The binder covers a patch of its target, a bacterial type II toxin-antitoxin system HicA family toxin, where the edge of a β-sheet lies beside a helix bearing both charged and aromatic side chains. It is a minibinder of 85 residues. Its fourth strand pairs with the target's sheet through backbone hydrogen bonds, while its second and third strands, and the loop between them, face the target's helix.

Target sequence: MPPKIRELIRELTSAGFDNRGGKGSHRNLRHPKGVNITISGRTGDDAKHYQIRDVKRAIELVTDEEE

Starting binder sequence: DLSVDTRDLTLPVPVRTKRGTVTLPFRIRIEVEDEPYGTFIRVTIRAEGLIFIDSFDAADISVADALAEAIEVFKEIVADHLDAQ

Co-folded model of the target and the binder:
């Protein structure tokens, strides 16, 4: 069962992304490590497959450390 | 399974900051993914140590318009970053 958009947002904020808000259904989330992602859709909508992959990639980028 | 068309390009993009306008190379990757339930566009932009990911449903927007929108959003992110330094 796919997650809701609000669950993806919660995963991002738990990983340190800051929800800058936005107008309409577009939200910009920014991480202090320089990774930024836009999430579209109402918080109660089911997330699409590409959104799930994009969120996973964004989180991986901020949790992968070479240093 | 997943069919992905990828295009990489670098575009000079003017970014308006508090200290003036600077033209920066935006390194852009456009991925068009064909899946059983639709076609999706992912735009990834890198500049100034930042990375930006934005995705679109190709049924709603052309690749050109998706790229233009992603660039405009990222310009604001880069400007904020530069102004904070």
């Amino acid at each position: 069962m796919p997650p809701k958009i609000r669950e993806l947002i919660r995963e991002l904020t738990s990983a340190g992304f800051d929800n800058r808000g936005g107008k309409g259904s577009h939200r910009n989330l920014r991480h202090p490590k320089g990774v930024n992602i836009t999430i579209s859709g109402r918080t109660g909508d089911d997330a699409k497959h590409y959104q799930i992959r994009d969120v996973k990639r964004a989180i991986e980028l901020v949790t992968d450390e070479e240093e | 399974d997943l069919s992905v068309d990828t295009r990489d390009l670098t575009l000079p993009v003017p970014v308006r900051t508090k200290r003036g306008t600077v033209t920066l190379p935006f390194r852009i990757r456009i991925e068009v993914e064909d899946e059983p339930y639709g076609t999706f566009i992912r735009v990834t932009i890198r500049a100034e140590g930042l990375i930006f990911i934005d995705s679109f449903d190709a049924a709603d927007i052309s690749v050109a318009d998706a790229l233009a929108e992603a660039i405009e959003v990222f310009k604001e992110i880069v400007a904020d970053h530069l102004d904070a330094q």

Each mutant below makes one swap in the current lead, the best design up to that point, and is compared with it. The structures and outcomes are all computed predictions, and none has been checked by experiment.

The first mutant is Y37E, in the binder loop between the second and third strands, where Tyr37 rests against target His49. Introduced into this binder, Y37E is predicted to improve binding. Glu37 keeps the contact with His49 and adds a hydrogen bond to its backbone, which probably anchors the loop. Elsewhere, binder Phe40 reaches target Lys48, and binder Asp80 loses a salt bridge to target Arg20. This mutant becomes the current lead.

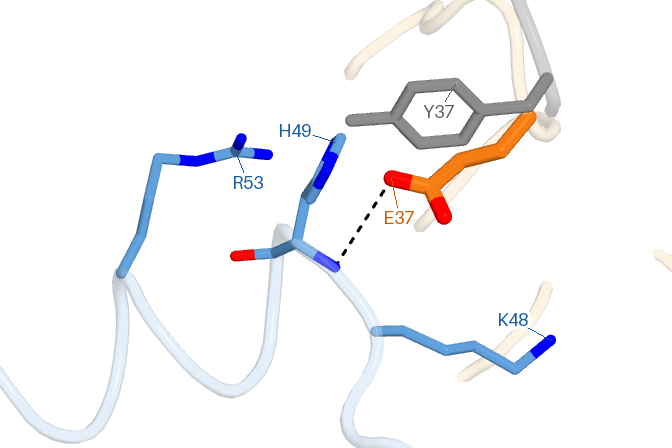
Y37E, with the old side chain in gray, the new one in orange, and target Lys48, His49 and Arg53 in blue. In every panel, a dashed line is a polar contact in that particular model; a bond that most other predictions lack is treated as absent in the text.

F40E replaces a ring on the binder's third strand that lies against target Lys48 and Tyr50. Predicted binding is far down on the current lead. Glu40 still meets Tyr50, but it gives up Lys48 and brings a negative charge close to target Asp54. Repulsion, added to the loss of nonpolar surface, is the likely cause.

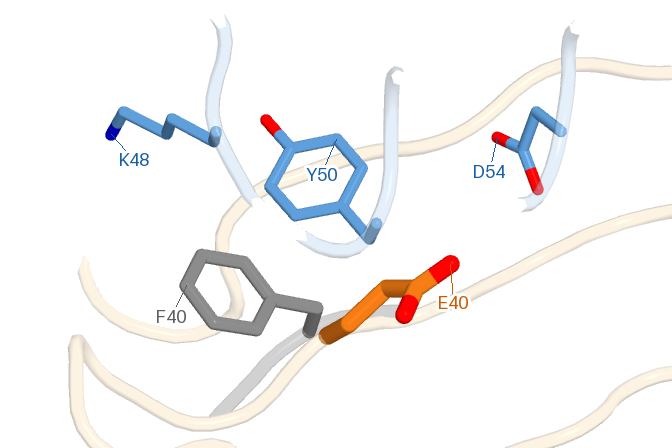
F40E beside target Lys48, Tyr50 and Asp54.

D54E lengthens the binder's own Asp54, a fourth-strand residue that touches target Thr38. With D54E installed, the design is expected to be a roughly equivalent binder. Glu54 touches Thr38 too, which suggests that either acid fits. Binder Glu37 loses its contacts with target His49 at no evident cost, and the current lead stands.

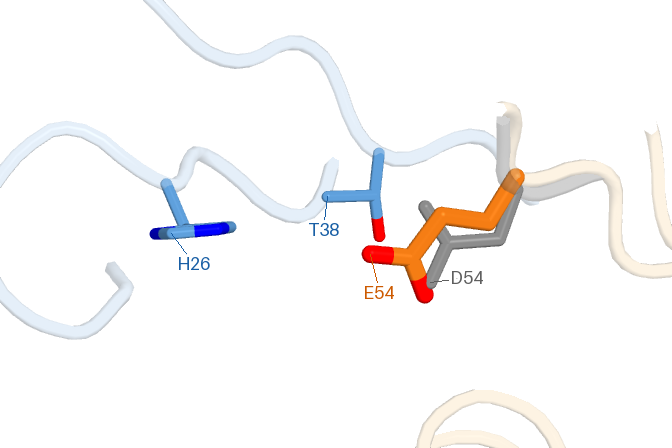
D54E beside target His26 and Thr38.

E35Q alters the binder's second strand, where Glu35 forms a salt bridge with target Arg53. Computed binding after E35Q is reduced. Glutamine is about the same size but neutral, and it only grazes Arg53, so the charge appears to matter. The hydrogen bond from binder Glu37 to the backbone of target His49 also disappears.

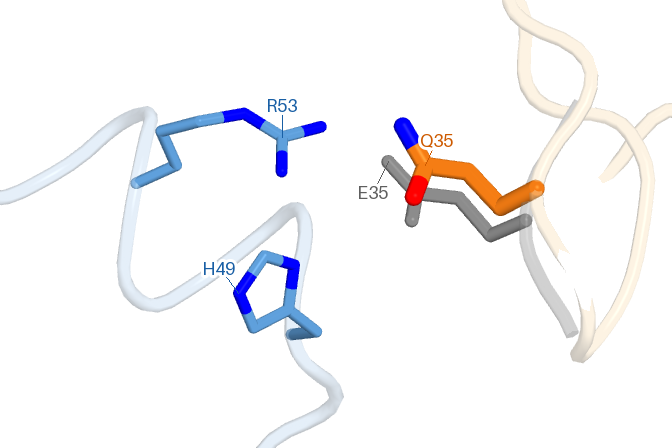
E35Q with target His49 and Arg53.

E35W trades the same salt-bridging glutamate for a large aromatic side chain. It yields a binder predicted to grip the target less firmly than the current lead. Trp35 finds no lasting partner, and binder Glu37 loses its hold on target His49. Bulk seems to be no substitute for a charge pair, and Glu35 stays.

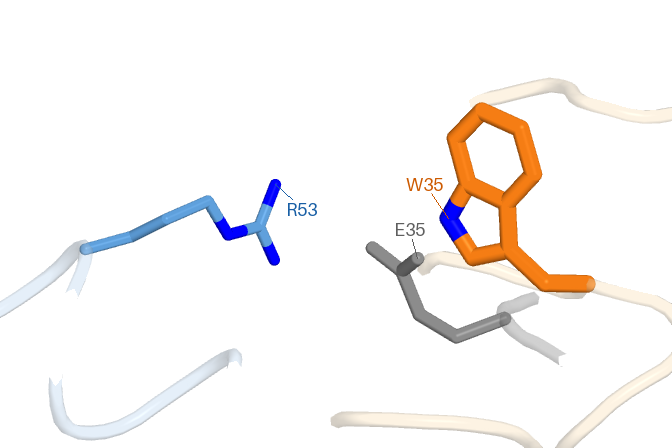
E35W with target Arg53.

G49L adds a side chain to a binder loop in which Gly49 makes only glancing contact with target Gly34. In the model, this swap greatly weakens the interaction. The mutant cannot be placed reliably on the target, so there are no contacts to explain the result. Leucine may crowd the loop, or the turn into the fourth strand may need backbone angles that glycine adopts more easily.

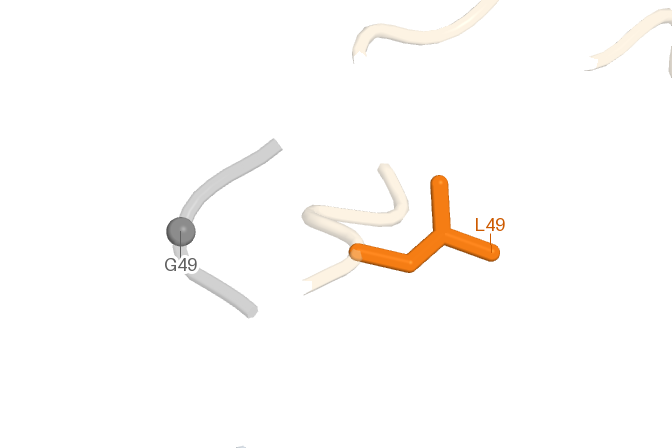
G49L laid onto the pose of the current lead, with no target residue near enough to be drawn.

I53L lies in the binder's fourth strand. Ile53 hydrogen-bonds through its backbone to target Asn36 and Thr38, while its side chain nestles against Asp54, Arg57 and Ala58 of the target's helix. Introduced here, I53L is predicted to impair binding. Leu53 preserves the strand pairing but touches only Arg57 on the helix. Because the two side chains are isomers, the difference probably lies in shape.

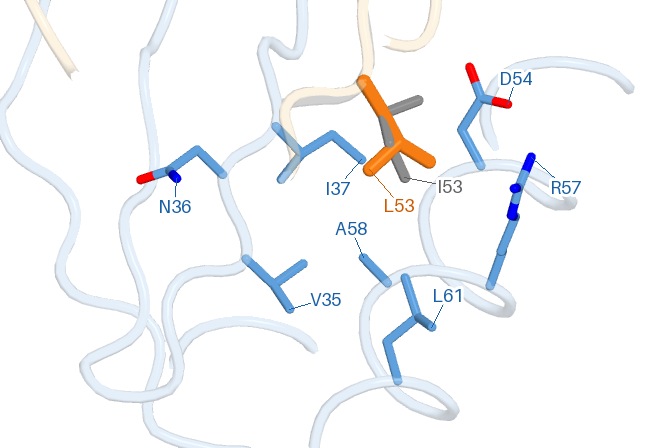
I53L among target Asn36, Ile37, Asp54, Arg57, Ala58 and Leu61.

I53T replaces that same helix-facing isoleucine with a smaller, polar residue that is also β-branched. Modelled binding is down relative to the current lead. The backbone hydrogen bonds survive, but the side chain no longer packs against the target. Branching alone is apparently insufficient, and Ile53 is retained.

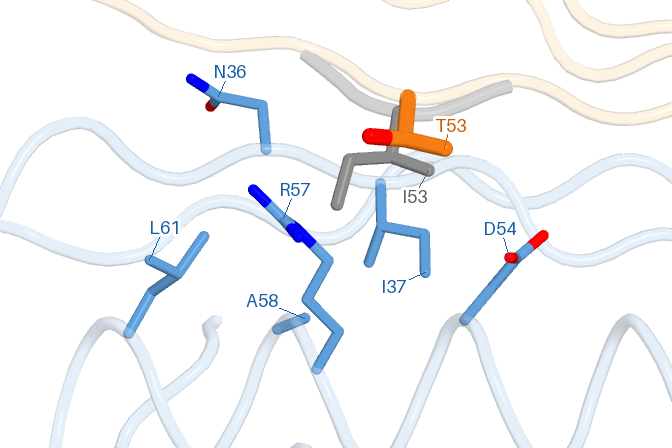
I53T among target Asn36, Ile37, Asp54, Arg57, Ala58 and Leu61.

E31Y changes binder Glu31, which extends from the second strand to form a salt bridge with target Arg57. With E31Y in place, the design is expected to bind about equally well. Tyr31 makes no persistent contact, while binder Ile53 gains one with target Ile37. This salt bridge seems to contribute little, and the swap is not kept.

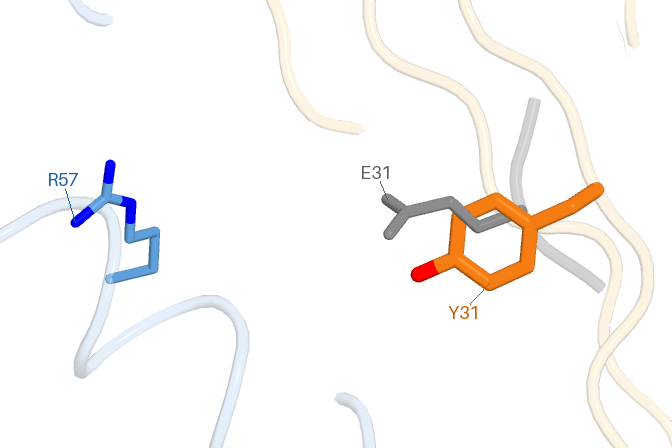
E31Y with target Arg57.

E33F falls on the same binder strand, where Glu33 pairs with target Arg53. Predicted binding after E33F is improved. Phe33 gives up the salt bridge and settles against target Tyr50, while binder Ile53 loses touch with target Ala58. Covering an aromatic surface is plausibly worth more than another acid for Arg53, which already has binder Glu35 as a partner. The current lead is now Y37E+E33F.

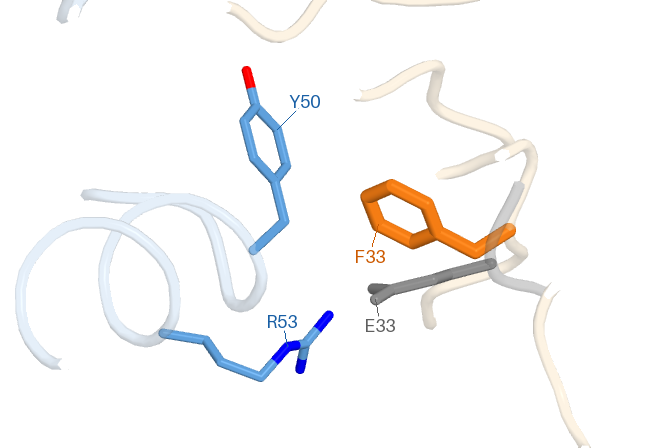
E33F with target Tyr50 and Arg53.

E35D shortens binder Glu35, that remaining partner of target Arg53, by one methylene group. It yields a binder computed to grip the target more firmly. Asp35 keeps the salt bridge and adds a hydrogen bond to the backbone of target Tyr50. Backbone NH groups at the start of a helix are often free to bond with a carboxylate, and the shorter acid seems better placed to reach one. The current lead becomes Y37E+E33F+E35D.

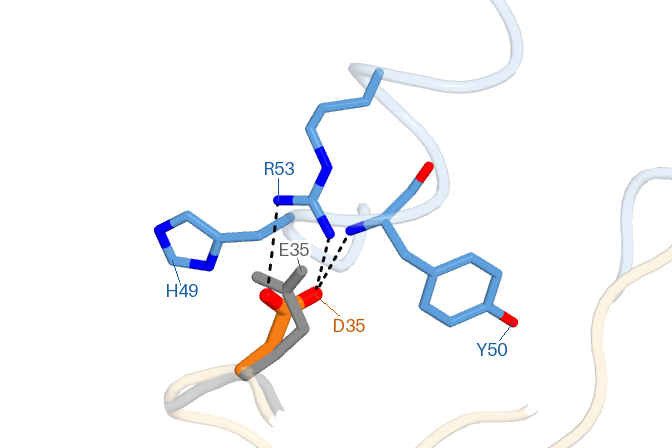
E35D with target His49, Tyr50 and Arg53.

I53T is now made in this background, where the side chain of binder Ile53 packs only against target Asp54. The swap is predicted to leave the interaction much as it was. Thr53 again keeps the strand pairing and loses the side-chain packing. Isoleucine has less contact to lose here than before, which may explain why the same swap fares differently in two closely related designs. The current lead keeps Ile53.

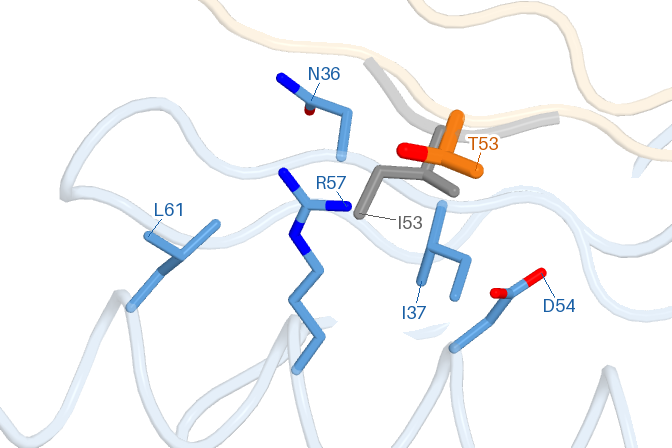
I53T among target Asn36, Ile37, Asp54, Arg57 and Leu61.

F33S puts a small polar residue in place of the binder's second-strand ring that leans on target Tyr50. Introduced into the current lead, F33S is expected to impair binding. Ser33 has no stable contact with the target, and binder Asp35, Pro36 and Glu37 lose contacts with target Tyr50, His49 and Lys48, respectively. Serine offers neither the ring's surface nor the original charge, and the ring may also help to position the nearby loop.

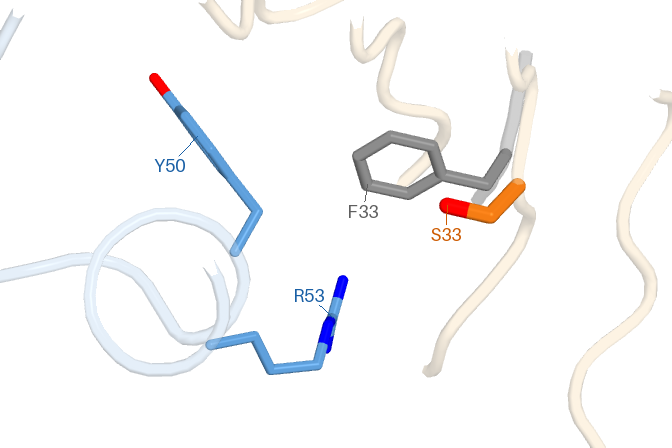
F33S with target Tyr50 and Arg53.

R42M sits on the binder's third strand, where Arg42 packs against target Asp54 and forms a salt bridge with it, but also lies near the like charge of target Arg53. Predicted binding is about level with the current lead. Met42 touches target Asp54 and Arg57, and binder Asp1 reaches target His49 and Arg53, while binder Phe33, Asp35 and Pro36 lose contacts. Relief from repulsion and the new contacts may roughly offset the lost salt bridge and other losses. Arg42 stays.

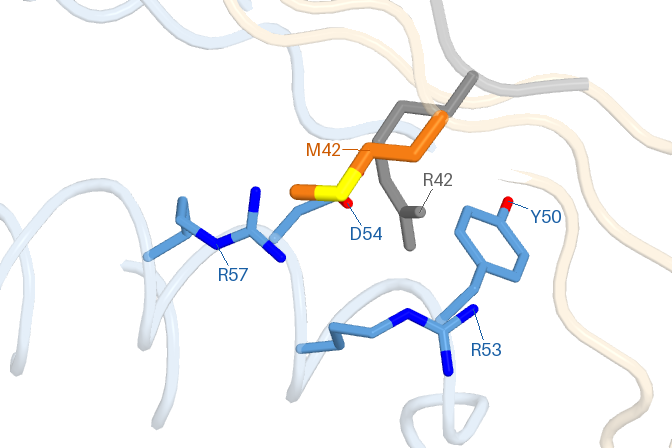
R42M among target Tyr50, Arg53, Asp54 and Arg57.

F40I exchanges binder Phe40, still lying against target Lys48 and Tyr50, for a branched aliphatic residue. With F40I installed, the design is predicted to be an inferior binder. Ile40 retains Tyr50 but loses Lys48, and it may fit this surface less well than the flat ring.

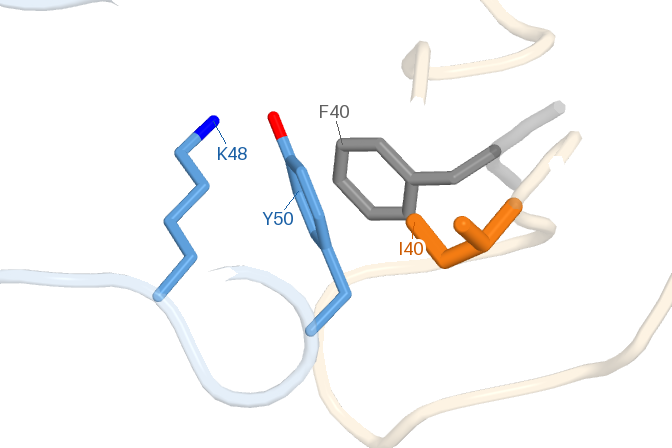
F40I with target Lys48 and Tyr50.

F40V replaces the same ring, beside the same target residues, with a still smaller branched side chain. Modelled binding after F40V is essentially unchanged. Val40 also keeps Tyr50 and loses Lys48, so that loss alone cannot explain the isoleucine result. A new salt bridge from binder Asp57 to target Lys48 may compensate, although binder Phe33 also leaves Tyr50, and the contacts do not settle the matter. Phe40 remains in the current lead.

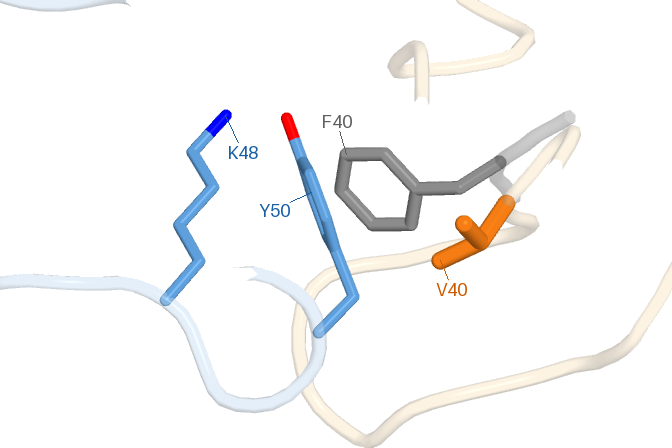
F40V with target Lys48 and Tyr50.

I53H places a polar ring on the fourth strand, where binder Ile53 meets target Asp54. It yields a binder predicted to grip the target far less firmly. His53 maintains the backbone pairing without packing against the helix, and binder Phe52 loses contact with target Ile37. Threonine gives up the same helix contact with little effect in this background, so the likelier problem is fitting a larger, rigid, polar group into the space.

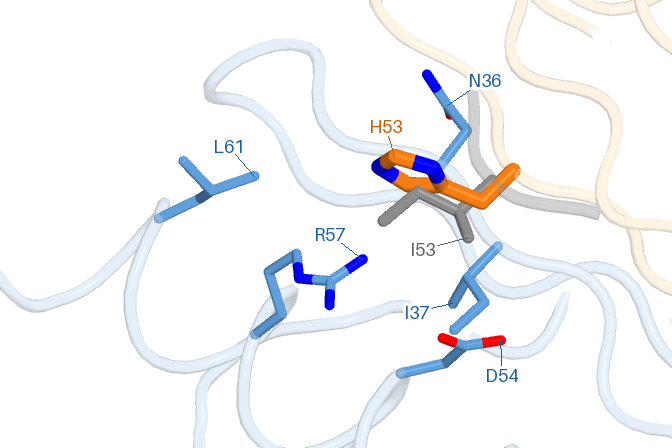
I53H among target Asn36, Ile37, Asp54, Arg57 and Leu61.

S55Y enlarges binder Ser55, farther along that strand, which touches target Tyr50 and hydrogen-bonds to target Asp54. The swap is computed to weaken the interaction greatly. Yet Tyr55 keeps those contacts and adds packing against target Ile37 and Asp54, the very residues that binder Phe52 and Ile53 now cease to touch. The ring probably makes room by displacing its neighbors, so a well-connected residue can still belong to a poorer interface.

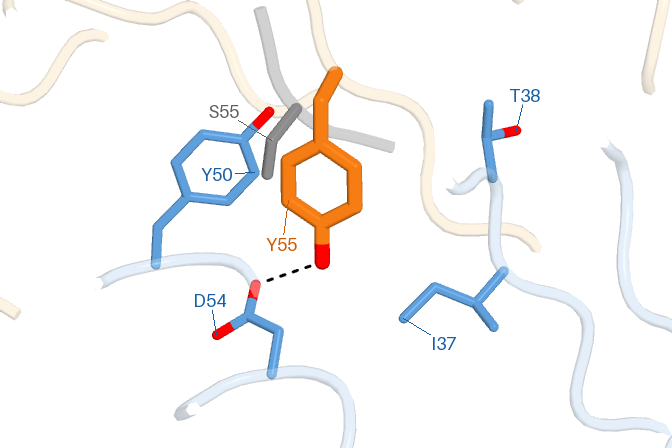
S55Y among target Ile37, Thr38, Tyr50 and Asp54.

D35H replaces binder Asp35, which bonds to target Arg53 and to the backbone of target Tyr50. Introduced into the current lead, D35H is predicted to impair binding severely. His35 rests on target His49 but makes neither bond, and binder Pro36 and Glu37 lose contacts as well. As with glutamine and tryptophan, the missing negative charge is the likely reason.

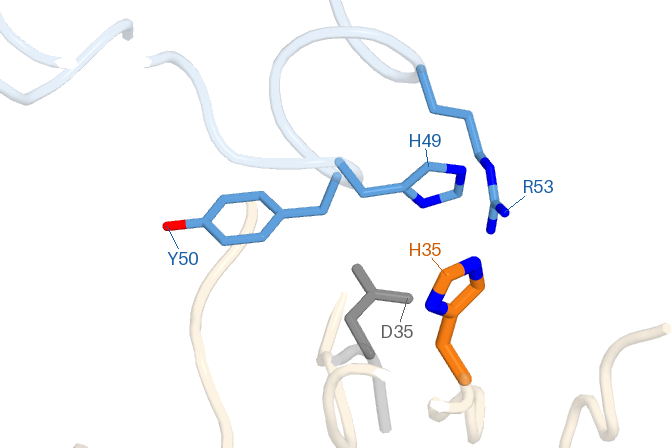
D35H with target His49, Tyr50 and Arg53.

The best design of the series is therefore Y37E+E33F+E35D. It is predicted to bind far better than the starting design, and its interface is modelled with confidence.

Final binder sequence: DLSVDTRDLTLPVPVRTKRGTVTLPFRIRIEVFDDPEGTFIRVTIRAEGLIFIDSFDAADISVADALAEAIEVFKEIVADHLDAQ

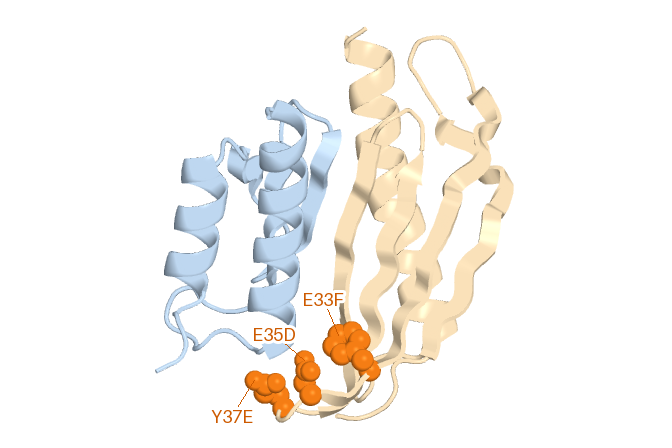
The whole final complex, with the target in pale blue, the binder in pale orange, and the side chains changed by Y37E+E33F+E35D as orange spheres.

The predictions favor a binder that pairs with the edge of this target's sheet and also holds the start of its helix. Binder Ile51 and Ile53 supply the backbone pairing with target Gly34, Asn36 and Thr38, supported by packing from binder Leu50, Phe52 and Ile77 and a salt bridge from binder Asp80 to target Arg30. At the helix, the favored binder has an acid at position 35, preferably aspartate, for target Arg53 and the Tyr50 backbone. It has glutamate at 37 for target His49, and phenylalanines at 33 and 40 against target Tyr50, although valine is tolerated at 40. Isoleucine is the most dependable choice at binder position 53, while positions 31, 42 and 54 each accept the one alternative tried.

The predictions argue against removing the binder's charge at 35, placing serine at 33, or putting glutamate or isoleucine at 40. They also disfavor leucine or histidine at 53, and bulky replacements for binder Gly49 and Ser55, where small residues appear to suit the fit.